The starting design is a 116-residue nanobody against a rhodanese from Ligilactobacillus salivarius. All structures and outcomes here are computed predictions, and none has been tested in the lab.

Target: MFFTNFFSKTPTITTDKLAELLAKKTPITVLDVRTPPEFHTAHLPNVRNYPLVQIDSYSNSKKNRIYLISQSGKRSEEAAKILRNKGYKAINVKGGLDSWTGKLEHDK

Starting design: QLQLVESGGGLVQAGGSLRLSCTASGSPDVMGWFRQGPGKEREFVAYILLYTGRIYYADSVKGRFTISRDNAKNTLYLQMNSLKSEDTAVYYCAAYVFTSNSPTVWGKGTRVTVSS

Folding the sequences together gives this model.
Amino acid sequence: MFFTNFFSKTPTITTDKLAELLAKKTPITVLDVRTPPEFHTAHLPNVRNYPLVQIDSYSNSKKNRIYLISQSGKRSEEAAKILRNKGYKAINVKGGLDSWTGKLEHDK
Amino acid sequence: QLQLVESGGGLVQAGGSLRLSCTASGSPDVMGWFRQGPGKEREFVAYILLYTGRIYYADSVKGRFTISRDNAKNTLYLQMNSLKSEDTAVYYCAAYVFTSNSPTVWGKGTRVTVSS
């Protein structure tokens, strides 16, 4: 891969577009790359927690898009760059949960 | 207003070692080194993703160059060992802030000359 990709913009979607995709019947893959305590405090419904520090171990089909979310979008941009360097179709959620206006789940 | 200041360049004989430093005035998410040899285009050398510490090297420097950082000083280092004449270049520190519309920030460069 061309190494200047790490110093350029990562493909993104907005939280509004993500909410639209989540409302459709077709499943999409969304990973919340925050720490487990952050995730358990409040997170999107039906979203998997895959902490950034473990993202290098992620393994799945490279055919499907993977949407990555974090609190502000910074950690998820790093995760997206790591996964894209491995050939995944990784897309960052711009603005992260800080920009989310929909419902959140709270674990206990 | 992210700014970068490089230092540590100089003249060294082939087979020798040199350590470059780059101090950032802000909080970038990626830092790295690029170089531009005489009559050549700027090329990637190494970078680090600052949250995870993940490091990537160009094939031409793997095993000879090591990137490291001092978070307390906001400083990135490039240890260059087993230097070759081909490593002669101006070395530029680069940094980027994720989710910003700001461009990559570049240092002014530090010259490394490897004599045979």
């Amino acid at each position: 891969m061309f190494f200047t990709n790490f110093f350029s913009k990562t493909p993104t979607i907005t939280t509004d577009k993500l909410a639209e995709l989540l409302a459709k019947k077709t499943p999409i893959t969304v990973l919340d790359v925050r720490t487990p305590p952050e995730f358990h405090t409040a997170h999107l419904p039906n979203v998997r927690n895959y902490p950034l520090v473990q993202i290098d171990s992620y393994s799945n089909s490279k055919k499907n898009r993977i949407y990555l979310i974090s609190q502000s979008g910074k950690r998820s941009e790093e995760a997206a760059k790591i996964l894209r360097n491995k050939g995944y179709k990784a897309i960052n959620v711009k603005g992260g949960l800080d920009s989310w206006t929909g419902k959140l789940e709270h674990d206990k | 207003q992210l700014q970068l200041v490089e230092s540590g360049g100089g003249l060294v004989q082939a087979g020798g070692s040199l350590r470059l430093s780059c101090t950032a005035s802000g909080s970038p998410d990626v830092m790295g080194w690029f170089r531009q040899g005489p009559g050549k285009e700027r090329e990637f050398v190494a970078y680090i993703l600052l949250y995870t510490g993940r490091i990537y090297y160009a094939d031409s420097v793997k095993g000879r160059f090591t990137i490291s950082r001092d978070n307390a000083k906001n400083t990135l280092y490039l240890q260059m060992n087993s230097l070759k004449s081909e490593d002669t270049a101006v070395y530029y520190c680069a940094a980027y802030v994720f989710t910003s519309n700001s461009p990559t920030v570049w240092g002014k460069g530090t010259r490394v000359t490897v004599s045979s």

Numbering runs sequentially along each chain, not by an antibody scheme. The nanobody gathers V30, F34, Y47, A94 and Y96 around F7, in a loop near the target's N-terminus. Its L49, Y51, T52 and F98 lie against the target helix bearing E78, while its D29 and R54 form salt bridges with target K74 and D56, respectively. Each mutant is built on the running best, initially this design.

## T52N+R54H

T52N+R54H ranks far worse than the start. T52 hydrogen-bonds to target E78 and R54 pairs with target D56, whereas the mutant has no reliable placement. A shorter, mostly neutral histidine probably cannot keep that salt bridge, though either substitution could be responsible.

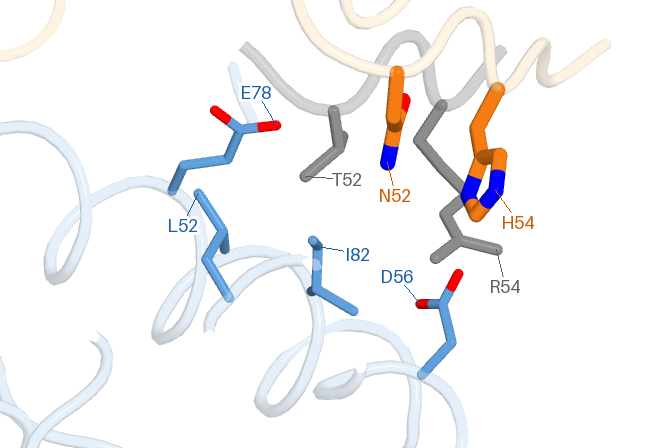
T52N+R54H, with old side chains in gray, new ones in orange, and target L52, D56, E78 and I82 in blue. Here and below, any dashes link polar atoms that lie close in one sampled model; the text counts only contacts that most of the models share.

## D29W

D29W also ranks far worse. A bulky, neutral ring replaces the carboxylate that pairs with target K74, and the nanobody's position becomes uncertain. Lost charge and added size are both plausible causes.

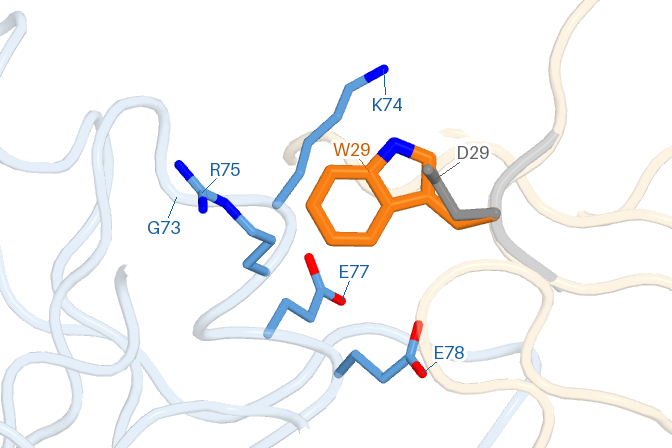
D29W laid onto the earlier pose, near target K74, R75, E77 and E78.

## Y51T

With Y51T, the design ranks far worse. The tyrosine rests against target L52 and R75, a span that threonine is probably too short to cover, and no convincing complex emerges.

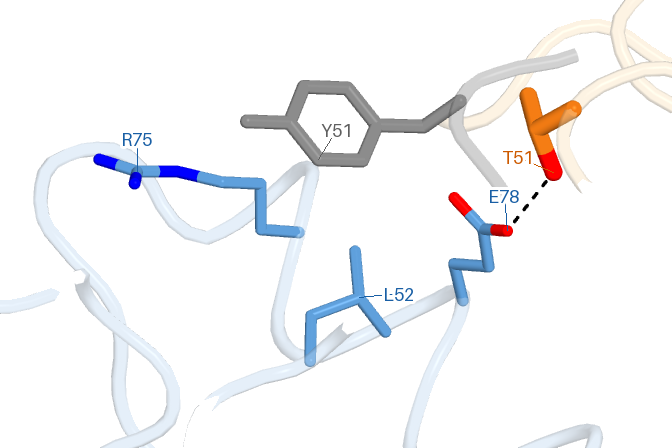
Y51T beside target L52, R75 and E78.

## T104G

T104G ranks worse. Glycine removes the hydroxyl available to hydrogen-bond with the backbone of target F7 and adds flexibility. Either change could explain why the mutant's pose is unsettled.

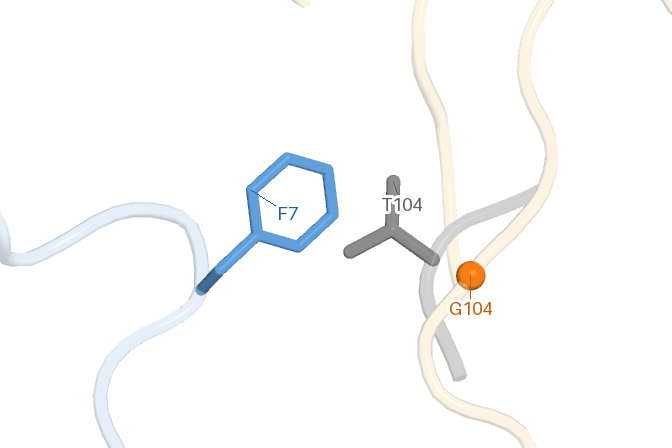
T104G next to target F7.

## A94M+A95V

The pair A94M+A95V ranks far worse. Binder A94 sits against target F7, with A95 just grazing it. Enlarging both leaves no dependable pose, perhaps because the space around the ring becomes crowded.

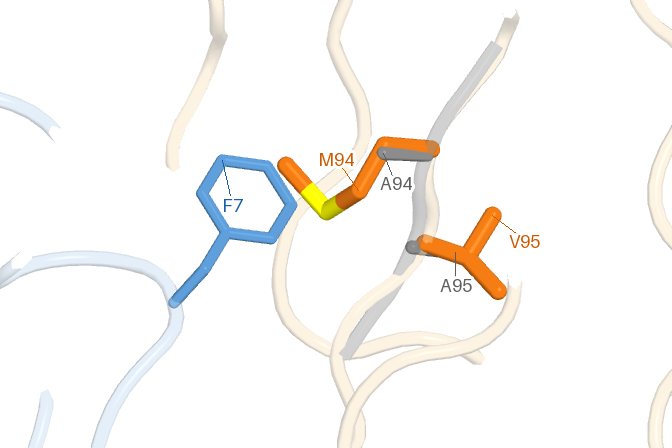
A94M+A95V laid onto the earlier pose, with target F7.

## T99D

T99D ranks better and becomes the running best. Like threonine, aspartate touches target G73 and K74 and makes a backbone hydrogen bond to E77. It adds a salt bridge to target K94 and hydrogen bonds to N92 and the G95 backbone. These gains apparently outweigh the nearby negative charge of E77 and the loss of binder Y51's backbone bond to target E78.

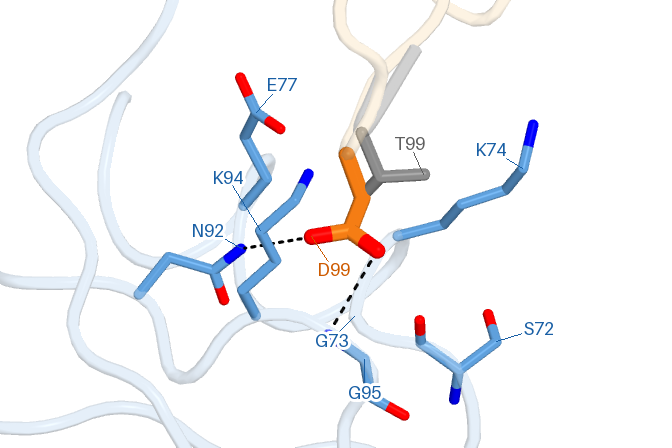
T99D among target G73, K74, E77, N92, K94 and G95.

## A95L

Added to the T99D design, A95L ranks far worse. The alanine hardly meets target F7, so lost contacts do not explain the mutant's uncertain placement. Leucine may instead disturb the nanobody's own packing.

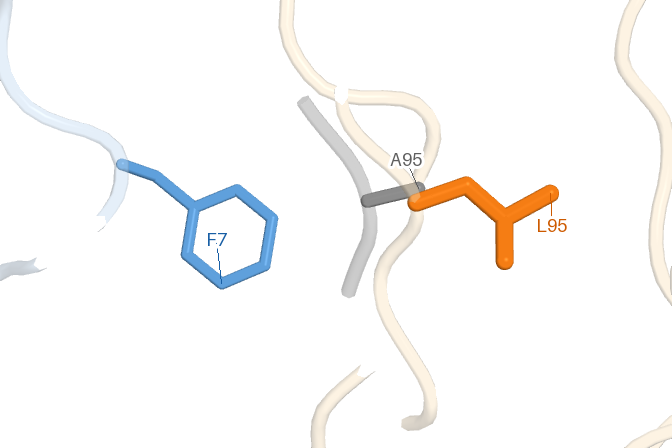
A95L near target F7.

## N101F

N101F ranks far worse. In the running best, the asparagine only brushes target K94, yet phenylalanine leaves the complex poorly defined. The contacts offer no clear reason.

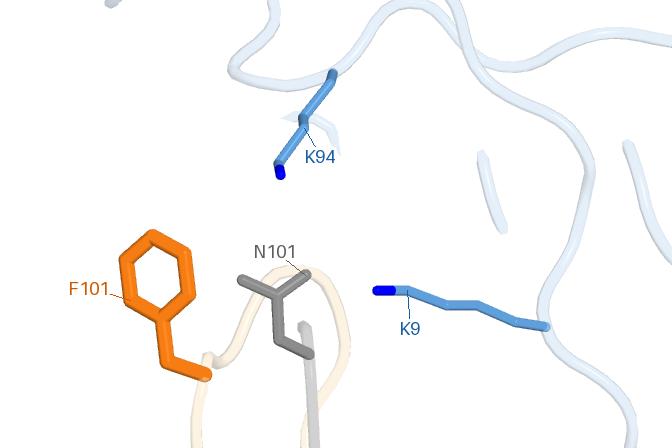
N101F with target K9 and K94.

## V30W

The V30W mutant ranks far worse. Valine fits against target F6 and F7, while the tryptophan version finds no trustworthy pose. Both residues are hydrophobic, which points to size or shape as the problem.

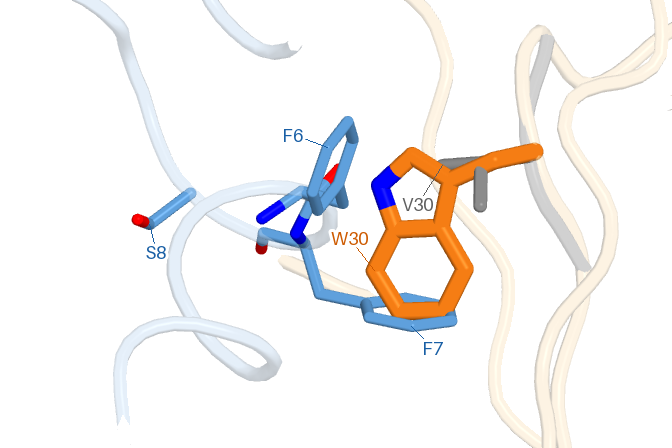
V30W laid onto the earlier pose, beside target F6, F7 and S8.

## G32D

G32D ranks far worse. Glycine sits at the very edge of contact with target F7, and with aspartate the binding geometry is unclear. A charged side chain may be hard to accommodate beside this hydrophobic cluster.

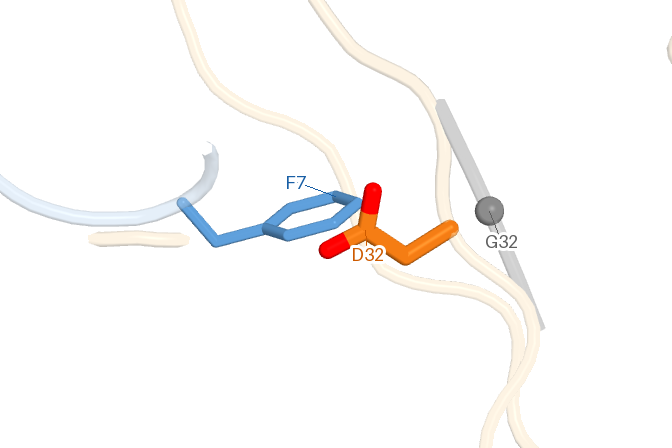
G32D laid onto the earlier pose, near target F7.

## G32L

At the same position, G32L ranks worse. The nanobody adopts a different pose, with its leucine against target P36 instead of near F7. Since charged and hydrophobic replacements both lose ground, the original arrangement may need the room glycine leaves.

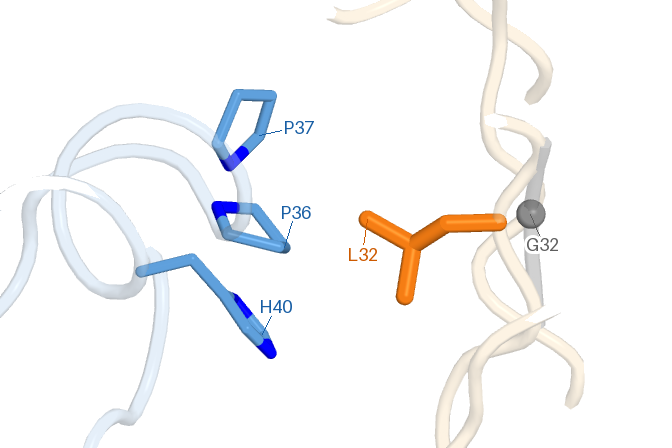
G32L with the old binder laid onto the new pose, near target P36, P37 and H40.

## T52S

T52S ranks better and joins T99D in the running best. Serine keeps the backbone and side-chain hydrogen bonds to target E78 but gives up contact with target L52. Next door, binder Y51 regains its backbone bond to E78 and now lies against K74 and E78. Dropping a methyl group may let this binder loop settle closer to the helix.

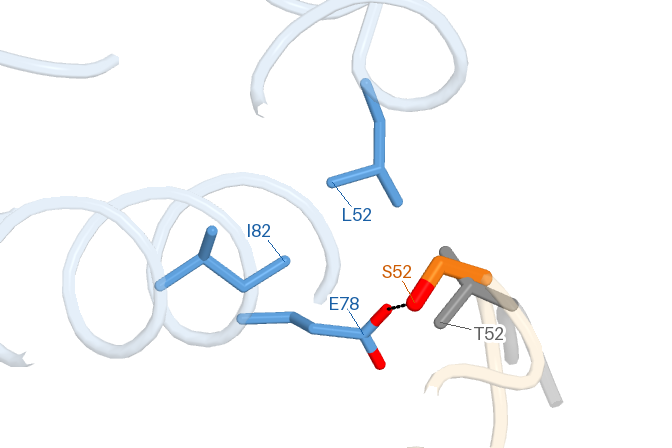
T52S with target L52, E78 and I82.

## T104D

Against the updated design, T104D ranks far worse. Threonine now both touches target F7 and hydrogen-bonds to its backbone; with aspartate, the nanobody cannot be placed reliably. Together with T104G, this suggests a need for a neutral hydrogen-bond donor, which neither replacement side chain supplies.

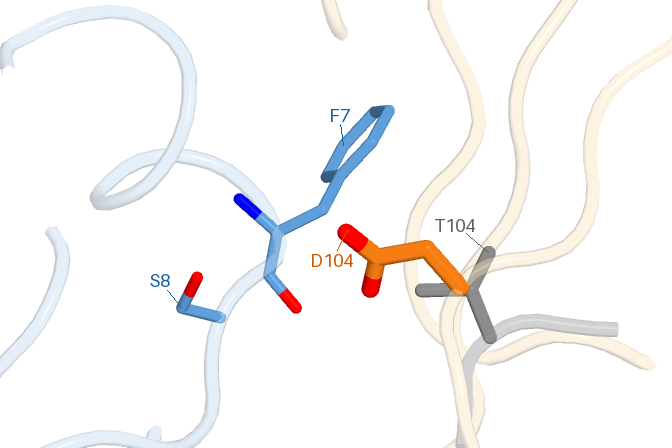
T104D beside target F7 and S8.

## L50A

L50A ranks about the same and is not kept. Leucine scarcely reaches target E78, whereas alanine makes a backbone hydrogen bond to it. Binder D29 and Y47 gain packing, but D99 loses its contacts with target G73, K74 and G95, so the changes may cancel.

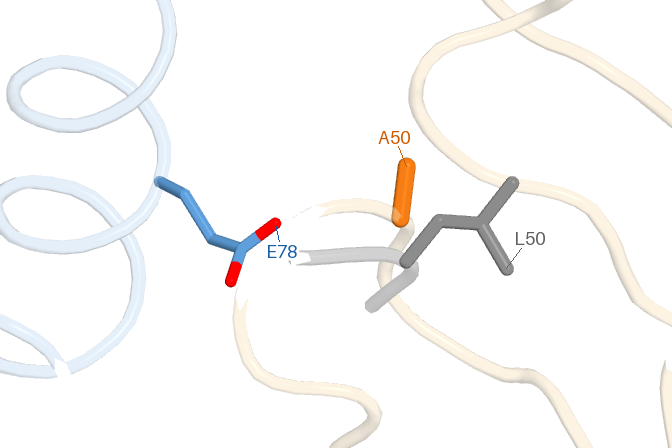
L50A next to target E78.

## L50Y+S100V

L50Y+S100V ranks better, and both substitutions carry forward. Y50 gains a backbone hydrogen bond to target E78, while V100 has no consistent contact where serine grazed target K94. The pose shifts: binder D29, F34 and Y47 gain packing against target K74, F6 and N5, respectively, as V30 and Y47 leave F7 and L49 leaves F6.

Neither substitution can take sole credit. Alanine at position 50 also makes a backbone bond to E78 without improving the ranking, so that bond alone is an unlikely explanation.

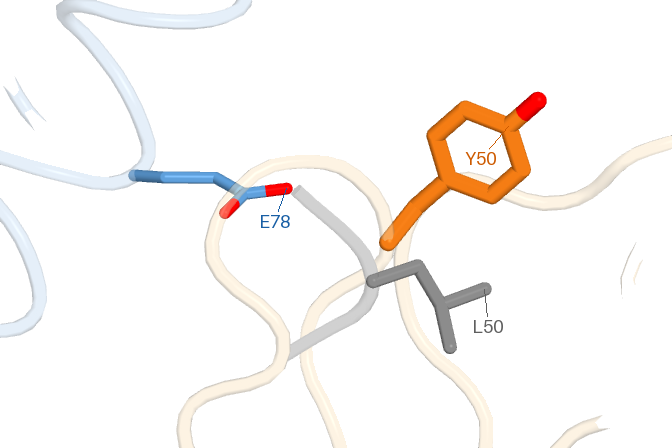
L50Y next to target E78.

## S52T+R54Y

S52T+R54Y ranks far worse. Threonine retains serine's contacts with target E78 and L52, the latter regained in the running best. Tyrosine still touches target I82 but loses arginine's salt bridge to D56, and contacts around target F6 and F7 rearrange. The missing charge is a likely cause, though restoring threonine may contribute.

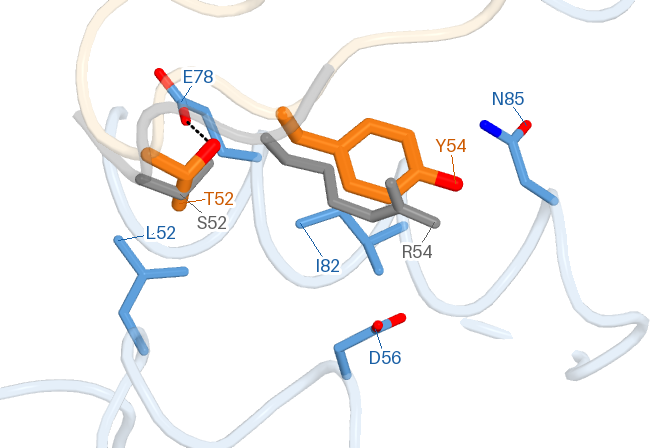
S52T+R54Y among target L52, D56, E78, I82 and N85.

## S52R

S52R, too, ranks far worse. Serine tucks against target L52 and hydrogen-bonds to E78, while arginine yields no credible pose. Despite the acidic residues nearby, it is probably too large for this spot.

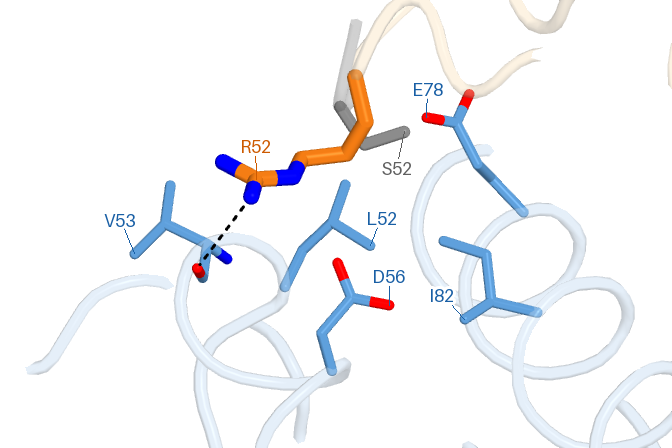
S52R with target L52, V53, D56, E78 and I82.

## Y56M

With Y56M, the nanobody ranks far worse. Tyrosine lies against target N85, but methionine finds no lasting partner. Binder Y47 and A94 also lose contact with target N5 and F6, respectively, suggesting that the rigid ring helps position the wider interface.

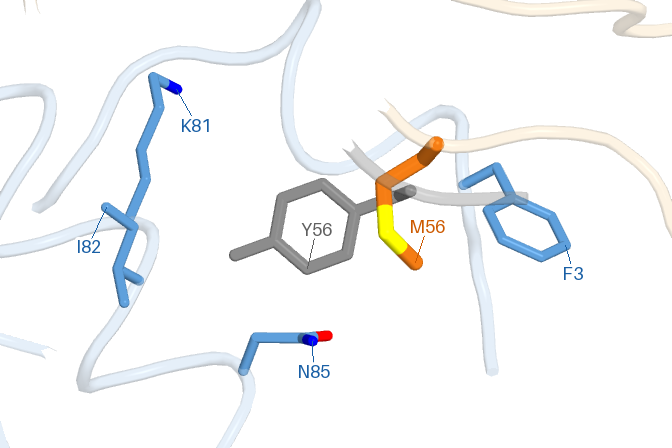
Y56M near target F3, K81, I82 and N85.

## Y51F

Y51F ranks about level with the running best, so tyrosine stays. Phenylalanine preserves the packing against target K74, R75 and E78, along with the backbone bond to E78. Read alongside Y51T, this suggests that the ring matters and its hydroxyl is dispensable.

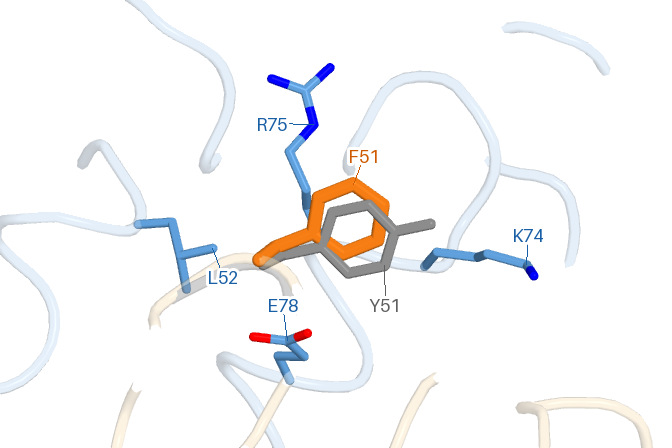
Y51F beside target L52, K74, R75 and E78.

## What this target wants

The best design carries L50Y+T52S+T99D+S100V. It ranks far better than the start, and its interface is predicted with moderate confidence.

Final design: QLQLVESGGGLVQAGGSLRLSCTASGSPDVMGWFRQGPGKEREFVAYILYYSGRIYYADSVKGRFTISRDNAKNTLYLQMNSLKSEDTAVYYCAAYVFDVNSPTVWGKGTRVTVSS

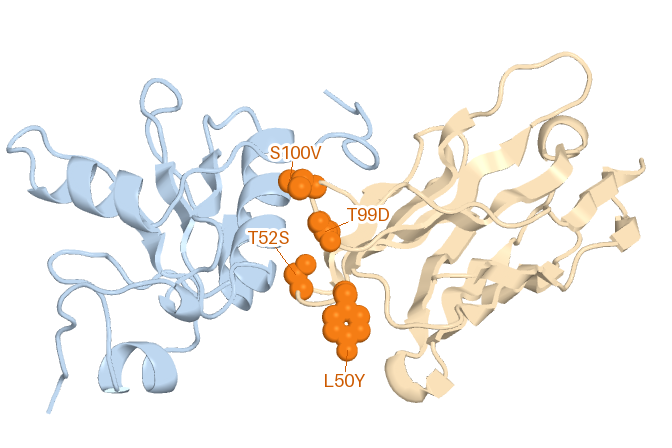
The final complex, with the target in pale blue, the binder in pale orange and side chains that differ from the start as orange spheres.

Along the target's helices, the predictions favor backbone hydrogen bonds from binder positions 50 to 52 to E78, with an aromatic ring at 51 and a small serine at 52. They also favor keeping binder Y56 against target N85, and D29 and R54 opposite target K74 and D56. Binder L49 and F98 add hydrophobic packing, though neither is varied here. Aspartate at 99 helps when introduced, but its contacts do not persist in the final model.

At the target's loop, F6 and F7 are held by binder V30, F34, Y47, A94, Y96, T104 and W106. Here the predictions favor retaining compact residues at binder positions 30, 32 and 95, probably at 94 too, along with threonine at 104 and asparagine at 101. They argue against adding bulk or negative charge around the target's phenylalanines, crowding binder position 52, or giving up the salt bridges to K74 and D56.